Student: The site on this target, an Rrf2 family transcriptional regulator, mixes arginines and glutamines with a loop rich in glycine and proline. How does a minibinder satisfy so much charge and still find something to pack against?

Target: MWITRESGLGLLALVVLAREGRASAERIAEEYGLSAPFLRQIMGQARRAGLVESRPGRGGGYTLTRSAKEISVAQALEAFGGKPTSVACLAGVDCPLAEDCPTRPLWEWLEERIAKWLSELSLEDLAENRL

Starting binder: GLEEILKAHPNAEDMDDDDLDRAFQAIVDNFGDDNIFADYDDGKDTFVTTVNKGKESYSLTRDEVIKLVEVADSKDASKALLEKYVAEKKAAAQ

Predicted starting complex, target first:
Amino acid sequence: MWITRESGLGLLALVVLAREGRASAERIAEEYGLSAPFLRQIMGQARRAGLVESRPGRGGGYTLTRSAKEISVAQALEAFGGKPTSVACLAGVDCPLAEDCPTRPLWEWLEERIAKWLSELSLEDLAENRL
Amino acid sequence: GLEEILKAHPNAEDMDDDDLDRAFQAIVDNFGDDNIFADYDDGKDTFVTTVNKGKESYSLTRDEVIKLVEVADSKDASKALLEKYVAEKKAAAQ
């Protein structure tokens, strides 16, 4: 799934960083009524994916590693476990219908378009409300 | 990286909290476990670990982080020690 609880909240956190430059997990959690421990996990995932960097210790927080316009929505979602597929058989789960599945072409068609759309949008587009 | 921090500070007891935080984060990153993260809580002025996909959070003392740094050359030893601290803190909260 492209959108999960993790990938959706991860995307939100990155857009906050794009708008504000720097934020801590605690501040984002407080502003949006979310769990601070969960936001720390989200920011840790983003850091391990190379999308944010942390300042250690007191007064820390997170910043994006590059310009918000250089980070696509697809990249952001994938950093948090978002999968680029809409259905299990395209995600590598064995499908008993294999090559004769009459609905597989629909899912391939849809997956291609969603991936394209999410790859064409950047964090800057979201931060500036450009949809 | 962790190796560079350890080289600069051969005695973990002499590390300041910024260096301990860097080491703590690097140690936990080295576990290769996406369910465990390290951070610093500015509001409480303490080291924290989140486990179980952010469902649980526990504070660590400076001494506990120093002990993790002292065994950081072994991924298995440092992970076991962190898990021991988490289990102790979880039991104390019950």

Tutor: Every structure here is computed, and each change in binding is a model's judgment of a predicted interface, with nothing measured. Initially, binder Asp29 pairs with target Arg47 and Arg48, while binder Asp39 and Asp41 pair with target Arg40. Each variant is compared with the baseline, the best design so far, and mutations are always in the binder.

Student: What happens with lysine 53 to tyrosine? That loop lysine only grazes target Phe38 and Gln41.

Tutor: It is expected to hurt badly. No reliable bound structure emerges, and the lysine's faint contacts don't explain why.

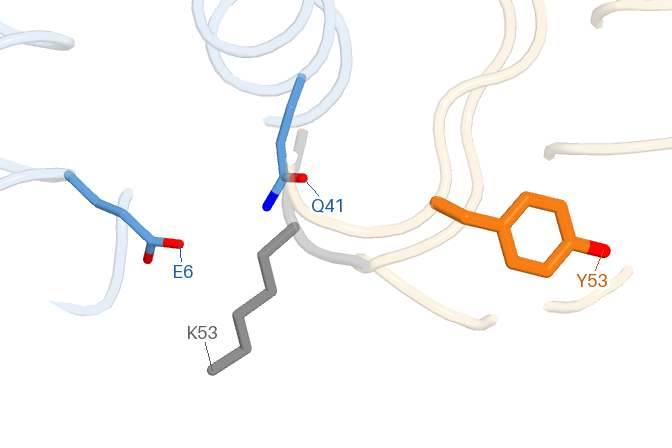
Lysine 53 to tyrosine, overlaid on the baseline pose near target Glu6 and Gln41, with the old side chain gray, the new one orange and target residues blue. Here and below, any dashes link polar atoms that lie close in one sampled model; the text counts only contacts that most of the models share.

Student: Take valine 28 to aspartate, aspartate 41 to tryptophan and threonine 50 to leucine. Val28 brushes target Arg48, Asp41 pairs with target Arg40 close to target Glu26, and Thr50 rests on target Pro37 and Arg40.

Tutor: This is a far poorer predicted binder, with no dependable pose. Losing a salt bridge to Arg40 may contribute, but the three mutations can't be separated.

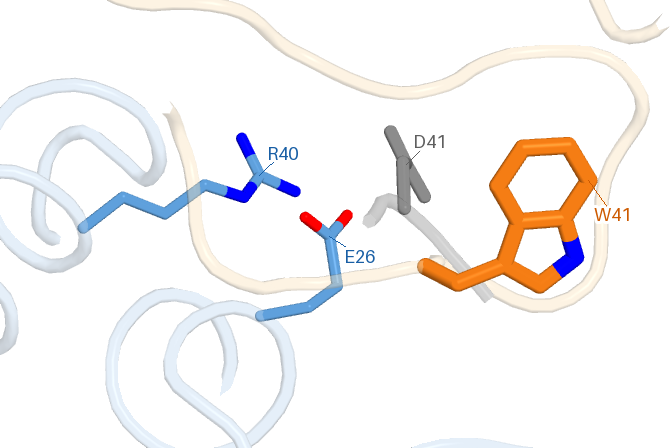
Aspartate 41 to tryptophan, with target Glu26 and Arg40.

Student: And asparagine 35 to leucine, in a loop that just reaches target Gln41?

Tutor: That is predicted to be deleterious, and the binder's placement becomes uncertain. Asparagine may support a loop shape that leucine doesn't, though the contacts give no answer.

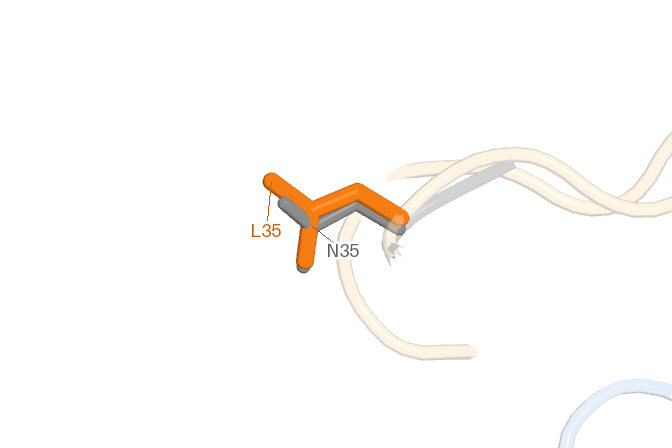
Asparagine 35 to leucine, with no target residue near enough to draw.

Student: Consider valine 28 to tryptophan, aspartate 29 to tryptophan and valine 48 to aspartate. Val28 is marginal, Asp29 bridges target Arg47 and Arg48, and Val48 lies against target Arg40.

Tutor: The combination is expected to hurt greatly, and yields no trustworthy complex. Two bulky neighbors may crowd the helix face, and the arginine pair loses its countercharge.

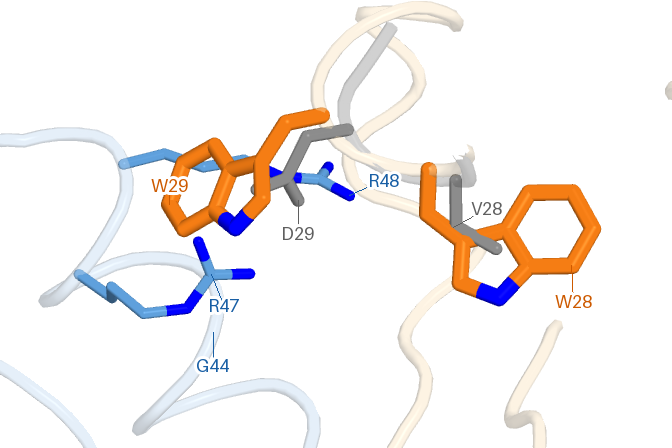
Valine 28 and aspartate 29 to tryptophan, overlaid on the baseline pose by target Gly44, Arg47 and Arg48.

Student: What about aspartate 21 to asparagine, aspartate 33 to serine and glycine 54 to alanine? Asp21 touches target Pro56 and hydrogen-bonds to the target's Gly57 backbone. The backbones of Asp33 and Gly54 bond to target Arg48 and Gln41, respectively.

Tutor: They make a poorer predicted binder whose position is unresolved. Glycine allows backbone angles that alanine resists, so that loop may be strained, but any of the three could matter.

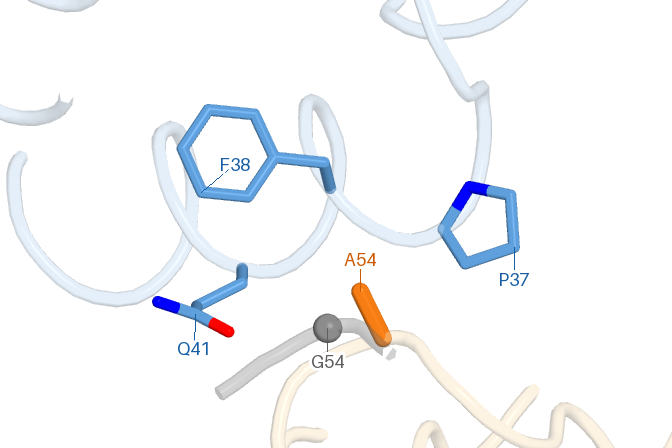
Glycine 54 to alanine, with target Pro37, Phe38 and Gln41.

Student: Suppose we combine aspartate 21 to serine, arginine 22 to tryptophan and serine 57 to glutamate. The first two sit against target Pro56, and Ser57 against target Pro37.

Tutor: These are predicted to be beneficial and become the baseline. Ser21 makes no lasting contact, Trp22 lies on Pro56, and Glu57 keeps Pro37 while adding a salt bridge to target Arg40. The bridge is a tempting explanation, but removing a charge beside the proline could equally matter.

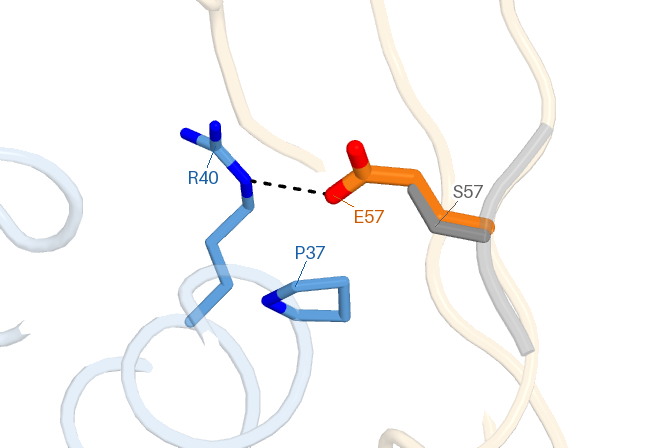
Serine 57 to glutamate, with target Pro37 and Arg40.

Student: Then glutamine 25 to leucine, phenylalanine 37 to tyrosine and glutamate 57 to serine? Gln25 meets target Arg47 and hydrogen-bonds to target Ser54. Phe37 covers target Gln41, Gly44, Gln45 and Arg48, and Glu57 has its new bridge.

Tutor: That set is expected to hurt. Tyr37 covers the same residues and Leu25 still meets Arg47, but the Ser54 bond and the bridge disappear. Leaving that serine without its partner is one plausible cost.

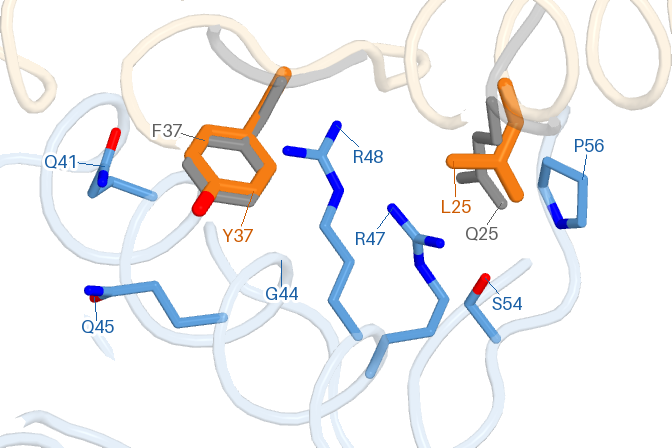
Phenylalanine 37 to tyrosine and glutamine 25 to leucine, with target Gln41, Gly44, Gln45, Arg47, Arg48, Ser54 and Pro56.

Student: How about tyrosine 40 to tryptophan with aspartate 42 to tyrosine? Tyr40 now only skims the target. Asp42 touches target Arg58 and bonds to the target's Gly59 backbone, while its own backbone bonds to target Glu26, bringing two acids close.

Tutor: The result is a better predicted binder, and both mutations carry forward. Trp40 settles on target Pro56 and Gly57. Tyr42 keeps the backbone bond, contacts target Ser24, Glu26, Arg55, Pro56, Gly60 and Gly61, and hydrogen-bonds to the backbones of Arg55 and Gly61. Glycines leave backbone exposed, which probably suits flat rings, and the repulsion between acids is gone. The gain comes even though binder Asp39 loses its bridge to target Arg40.

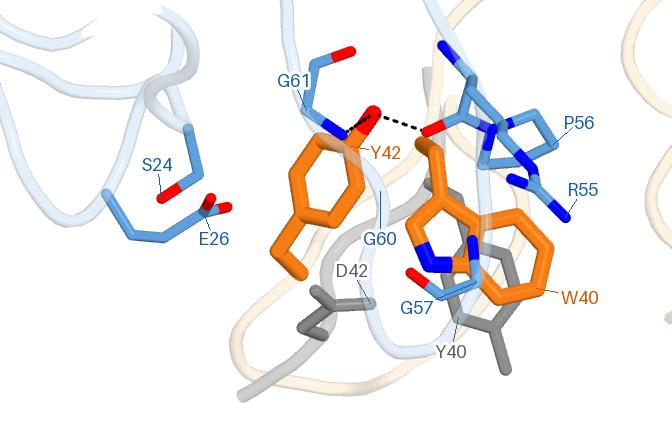
Aspartate 42 to tyrosine and tyrosine 40 to tryptophan, with target Ser24, Glu26, Arg55, Pro56, Gly57, Gly60 and Gly61.

Student: What of valine 28 to threonine and lysine 53 to glutamate? Val28 grazes target Arg48, and Lys53 grazes target Glu6, Phe38 and Gln41.

Tutor: The pair is predicted to be strongly deleterious. Thr28 gains a backbone hydrogen bond to Arg48, and Glu53 no longer reaches Glu6. Repulsion from that glutamate is possible, but such small contact changes hardly explain the size of the loss.

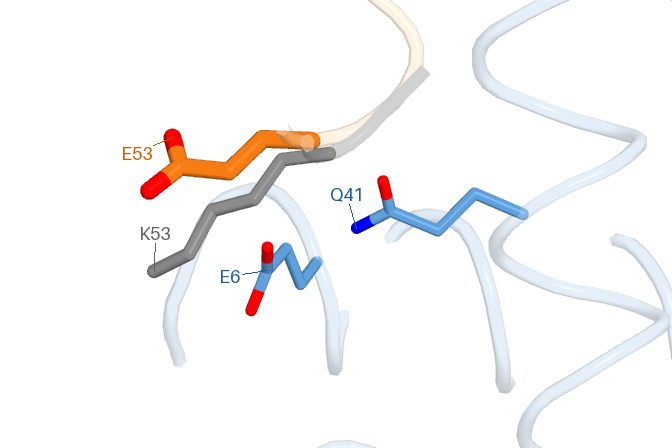
Lysine 53 to glutamate, with target Glu6 and Gln41.

Student: And aspartate 34 to phenylalanine with aspartate 45 to alanine? Asp34 is at the fringe of target Arg48, and Asp45 forms a salt bridge with target Arg58.

Tutor: They are expected to hurt severely, and no credible pose remains. Stripping two acids from a binder facing so many arginines likely weakens the charge match.

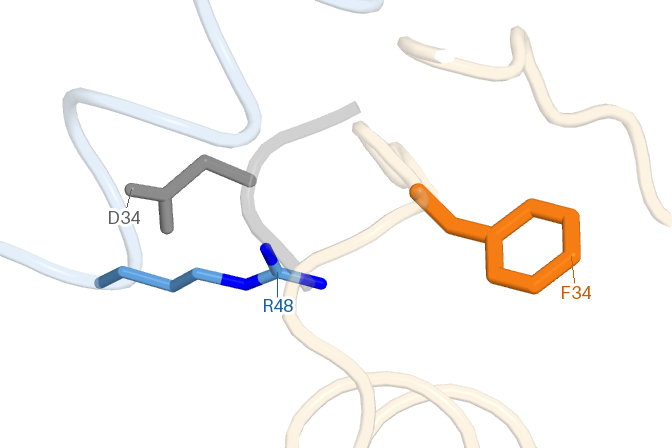
Aspartate 34 to phenylalanine, overlaid on the baseline pose near target Arg48.

Student: Try aspartate 18 to glutamate and phenylalanine 37 to glutamate. Asp18 hardly reaches target Pro56, while Phe37 lies across the target helix around Gly44.

Tutor: That gives a much poorer predicted binder with no settled placement. Glutamate probably can't replace a ring over the shallow spot a glycine leaves, even with an arginine nearby, although position 18 may contribute.

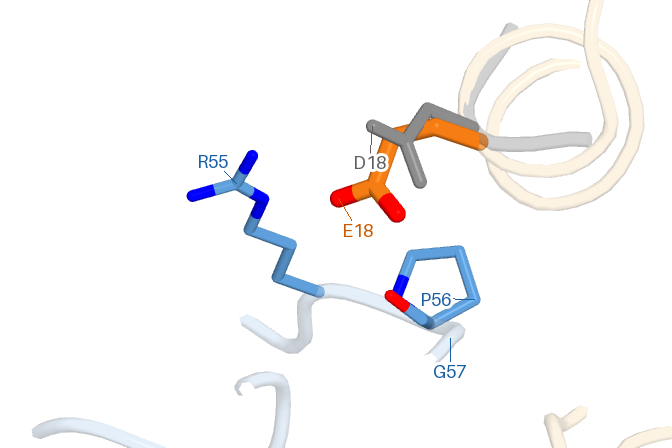
Aspartate 18 to glutamate, overlaid on the baseline pose near target Arg55, Pro56 and Gly57.

Student: What about tryptophan 40 to tyrosine, tyrosine 42 to aspartate and glutamate 57 to serine? The rings cover the target's Pro56 loop, and Glu57 pairs with target Arg40.

Tutor: These reversions are predicted to be highly deleterious. Tyr40 holds only target Gly57, Asp42 returns to target Arg58 and Gly59, and Ser57 lacks the bridge. Binder Asp39 regains its own bridge to Arg40, to little avail. The lost aromatic coverage is the likeliest cause.

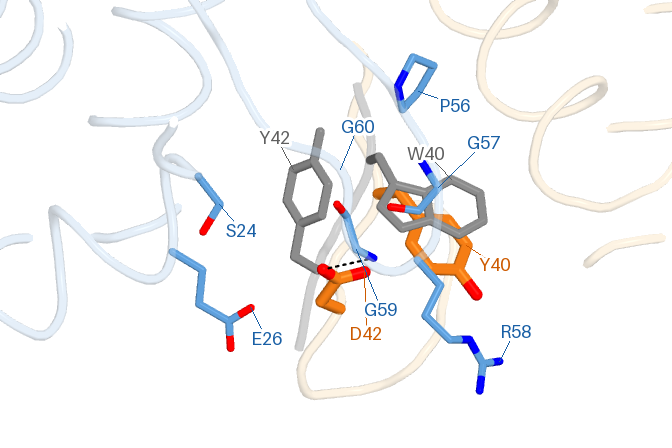
Tyrosine 42 to aspartate and tryptophan 40 to tyrosine, with target Ser24, Glu26 and Pro56 through Gly60.

Student: Take aspartate 34 to glutamate, phenylalanine 37 to asparagine and alanine 38 to leucine. Asp34 and Ala38 brush target Arg48 and Arg47, respectively, and Phe37 covers the Gly44 patch.

Tutor: Expect them to hurt substantially, with no convincing complex. Again a polar side chain replaces the ring, which points toward Phe37 without isolating it.

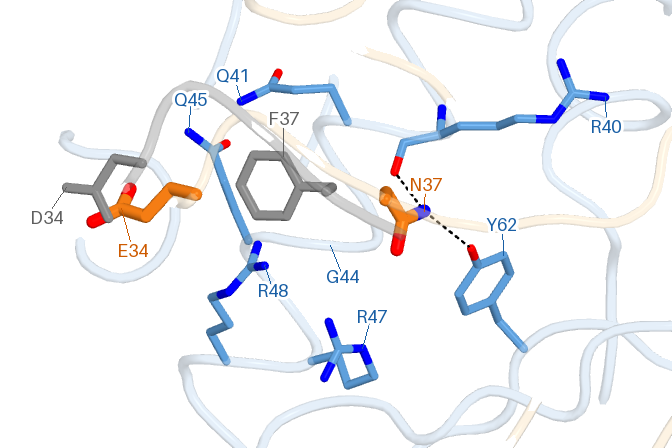
Phenylalanine 37 to asparagine and aspartate 34 to glutamate, with target Arg40, Gln41, Gly44, Gln45, Arg47, Arg48 and Tyr62.

Student: And aspartate 18 to tyrosine, alanine 38 to serine and glutamate 57 to arginine? The first two lightly touch target Pro56 and Arg47, and Glu57 meets target Pro37 and Arg40.

Tutor: This variant is a far poorer predicted binder, and its pose is unreliable. Arg57 would put positive charge beside Arg40, a plausible penalty.

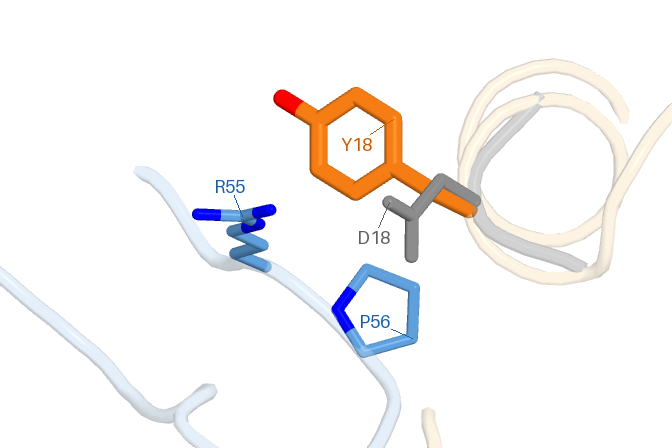
Aspartate 18 to tyrosine, overlaid on the baseline pose near target Arg55 and Pro56.

Student: How do aspartate 45 to threonine and lysine 53 to arginine fare? Asp45 pairs with target Arg58, and Lys53 is loosely near target Glu6.

Tutor: They are predicted to be deleterious. Arg53 forms a salt bridge with Glu6, but Thr45 holds nothing steadily, and binder Trp40 comes off target Pro56 and Gly57. Those losses seem to outweigh the new bridge.

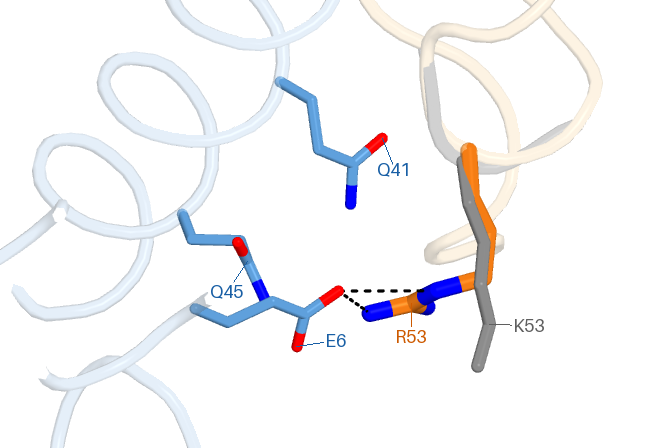
Lysine 53 to arginine, with target Glu6, Gln41 and Gln45.

Student: What about tryptophan 22 to arginine with glutamate 57 to serine? Trp22 now only skims target Ser54 and Pro56, while Glu57 still bridges to target Arg40.

Tutor: Together they are expected to help, and the baseline takes both. Arg22 has no persistent contact, Ser57 hydrogen-bonds to Arg40 and stays on target Pro37, and binder Gly54 gains a backbone bond with target Phe38. So the glutamate's bridge looks dispensable here. Earlier losses involving Ser57 probably owe more to the accompanying mutations, and the earlier gain perhaps to replacing Asp21.

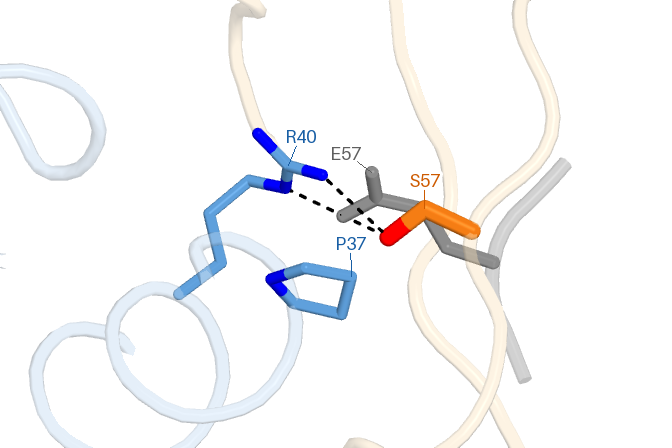
Glutamate 57 to serine, with target Pro37 and Arg40.

Student: And serine 21 to phenylalanine? The serine now rests against target Pro56.

Tutor: It is a better predicted binder and is kept. Phe21 lies against both target Ser54 and Pro56, probably burying more surface, since aromatic rings stack well on proline.

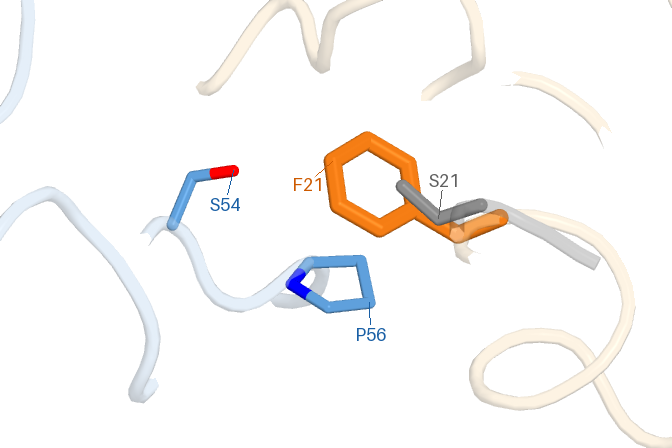
Serine 21 to phenylalanine, with target Ser54 and Pro56.

Student: Where does that leave the design?

Tutor: That variant is the best overall, a far better predicted binder than the start, with a confidently modelled interface. It differs only at Phe21, Trp40 and Tyr42.

Final binder: GLEEILKAHPNAEDMDDDDLFRAFQAIVDNFGDDNIFADWDYGKDTFVTTVNKGKESYSLTRDEVIKLVEVADSKDASKALLEKYVAEKKAAAQ

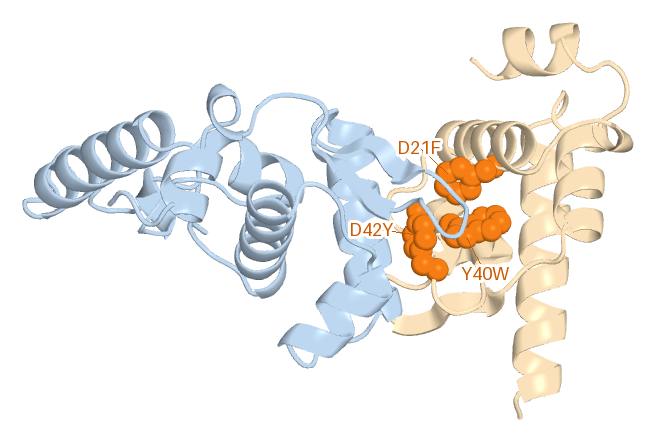
The final complex, with the target pale blue, the binder pale orange and side chains that differ from the start as orange spheres.

Student: So what does this target want?

Tutor: The predictions favor aromatic rings at binder positions 21, 40 and 42 around the target's Pro56 loop, with Tyr42 also bonding to its backbone. Only Phe21's benefit is shown alone. They also favor keeping Phe37 over target Gly44, Gln25 bonded to target Ser54, and aspartates at 29, 41 and 45 facing the target's arginines, though that evidence comes from combined mutations. Serine suffices at 57.

They disfavor polar replacements for Phe37, an acid at 42 beside target Glu26, and probably positive charge at 57. Binder Asn35 and Lys53 appear best left alone despite their light contacts, and an extra salt bridge is no guarantee of better predicted binding.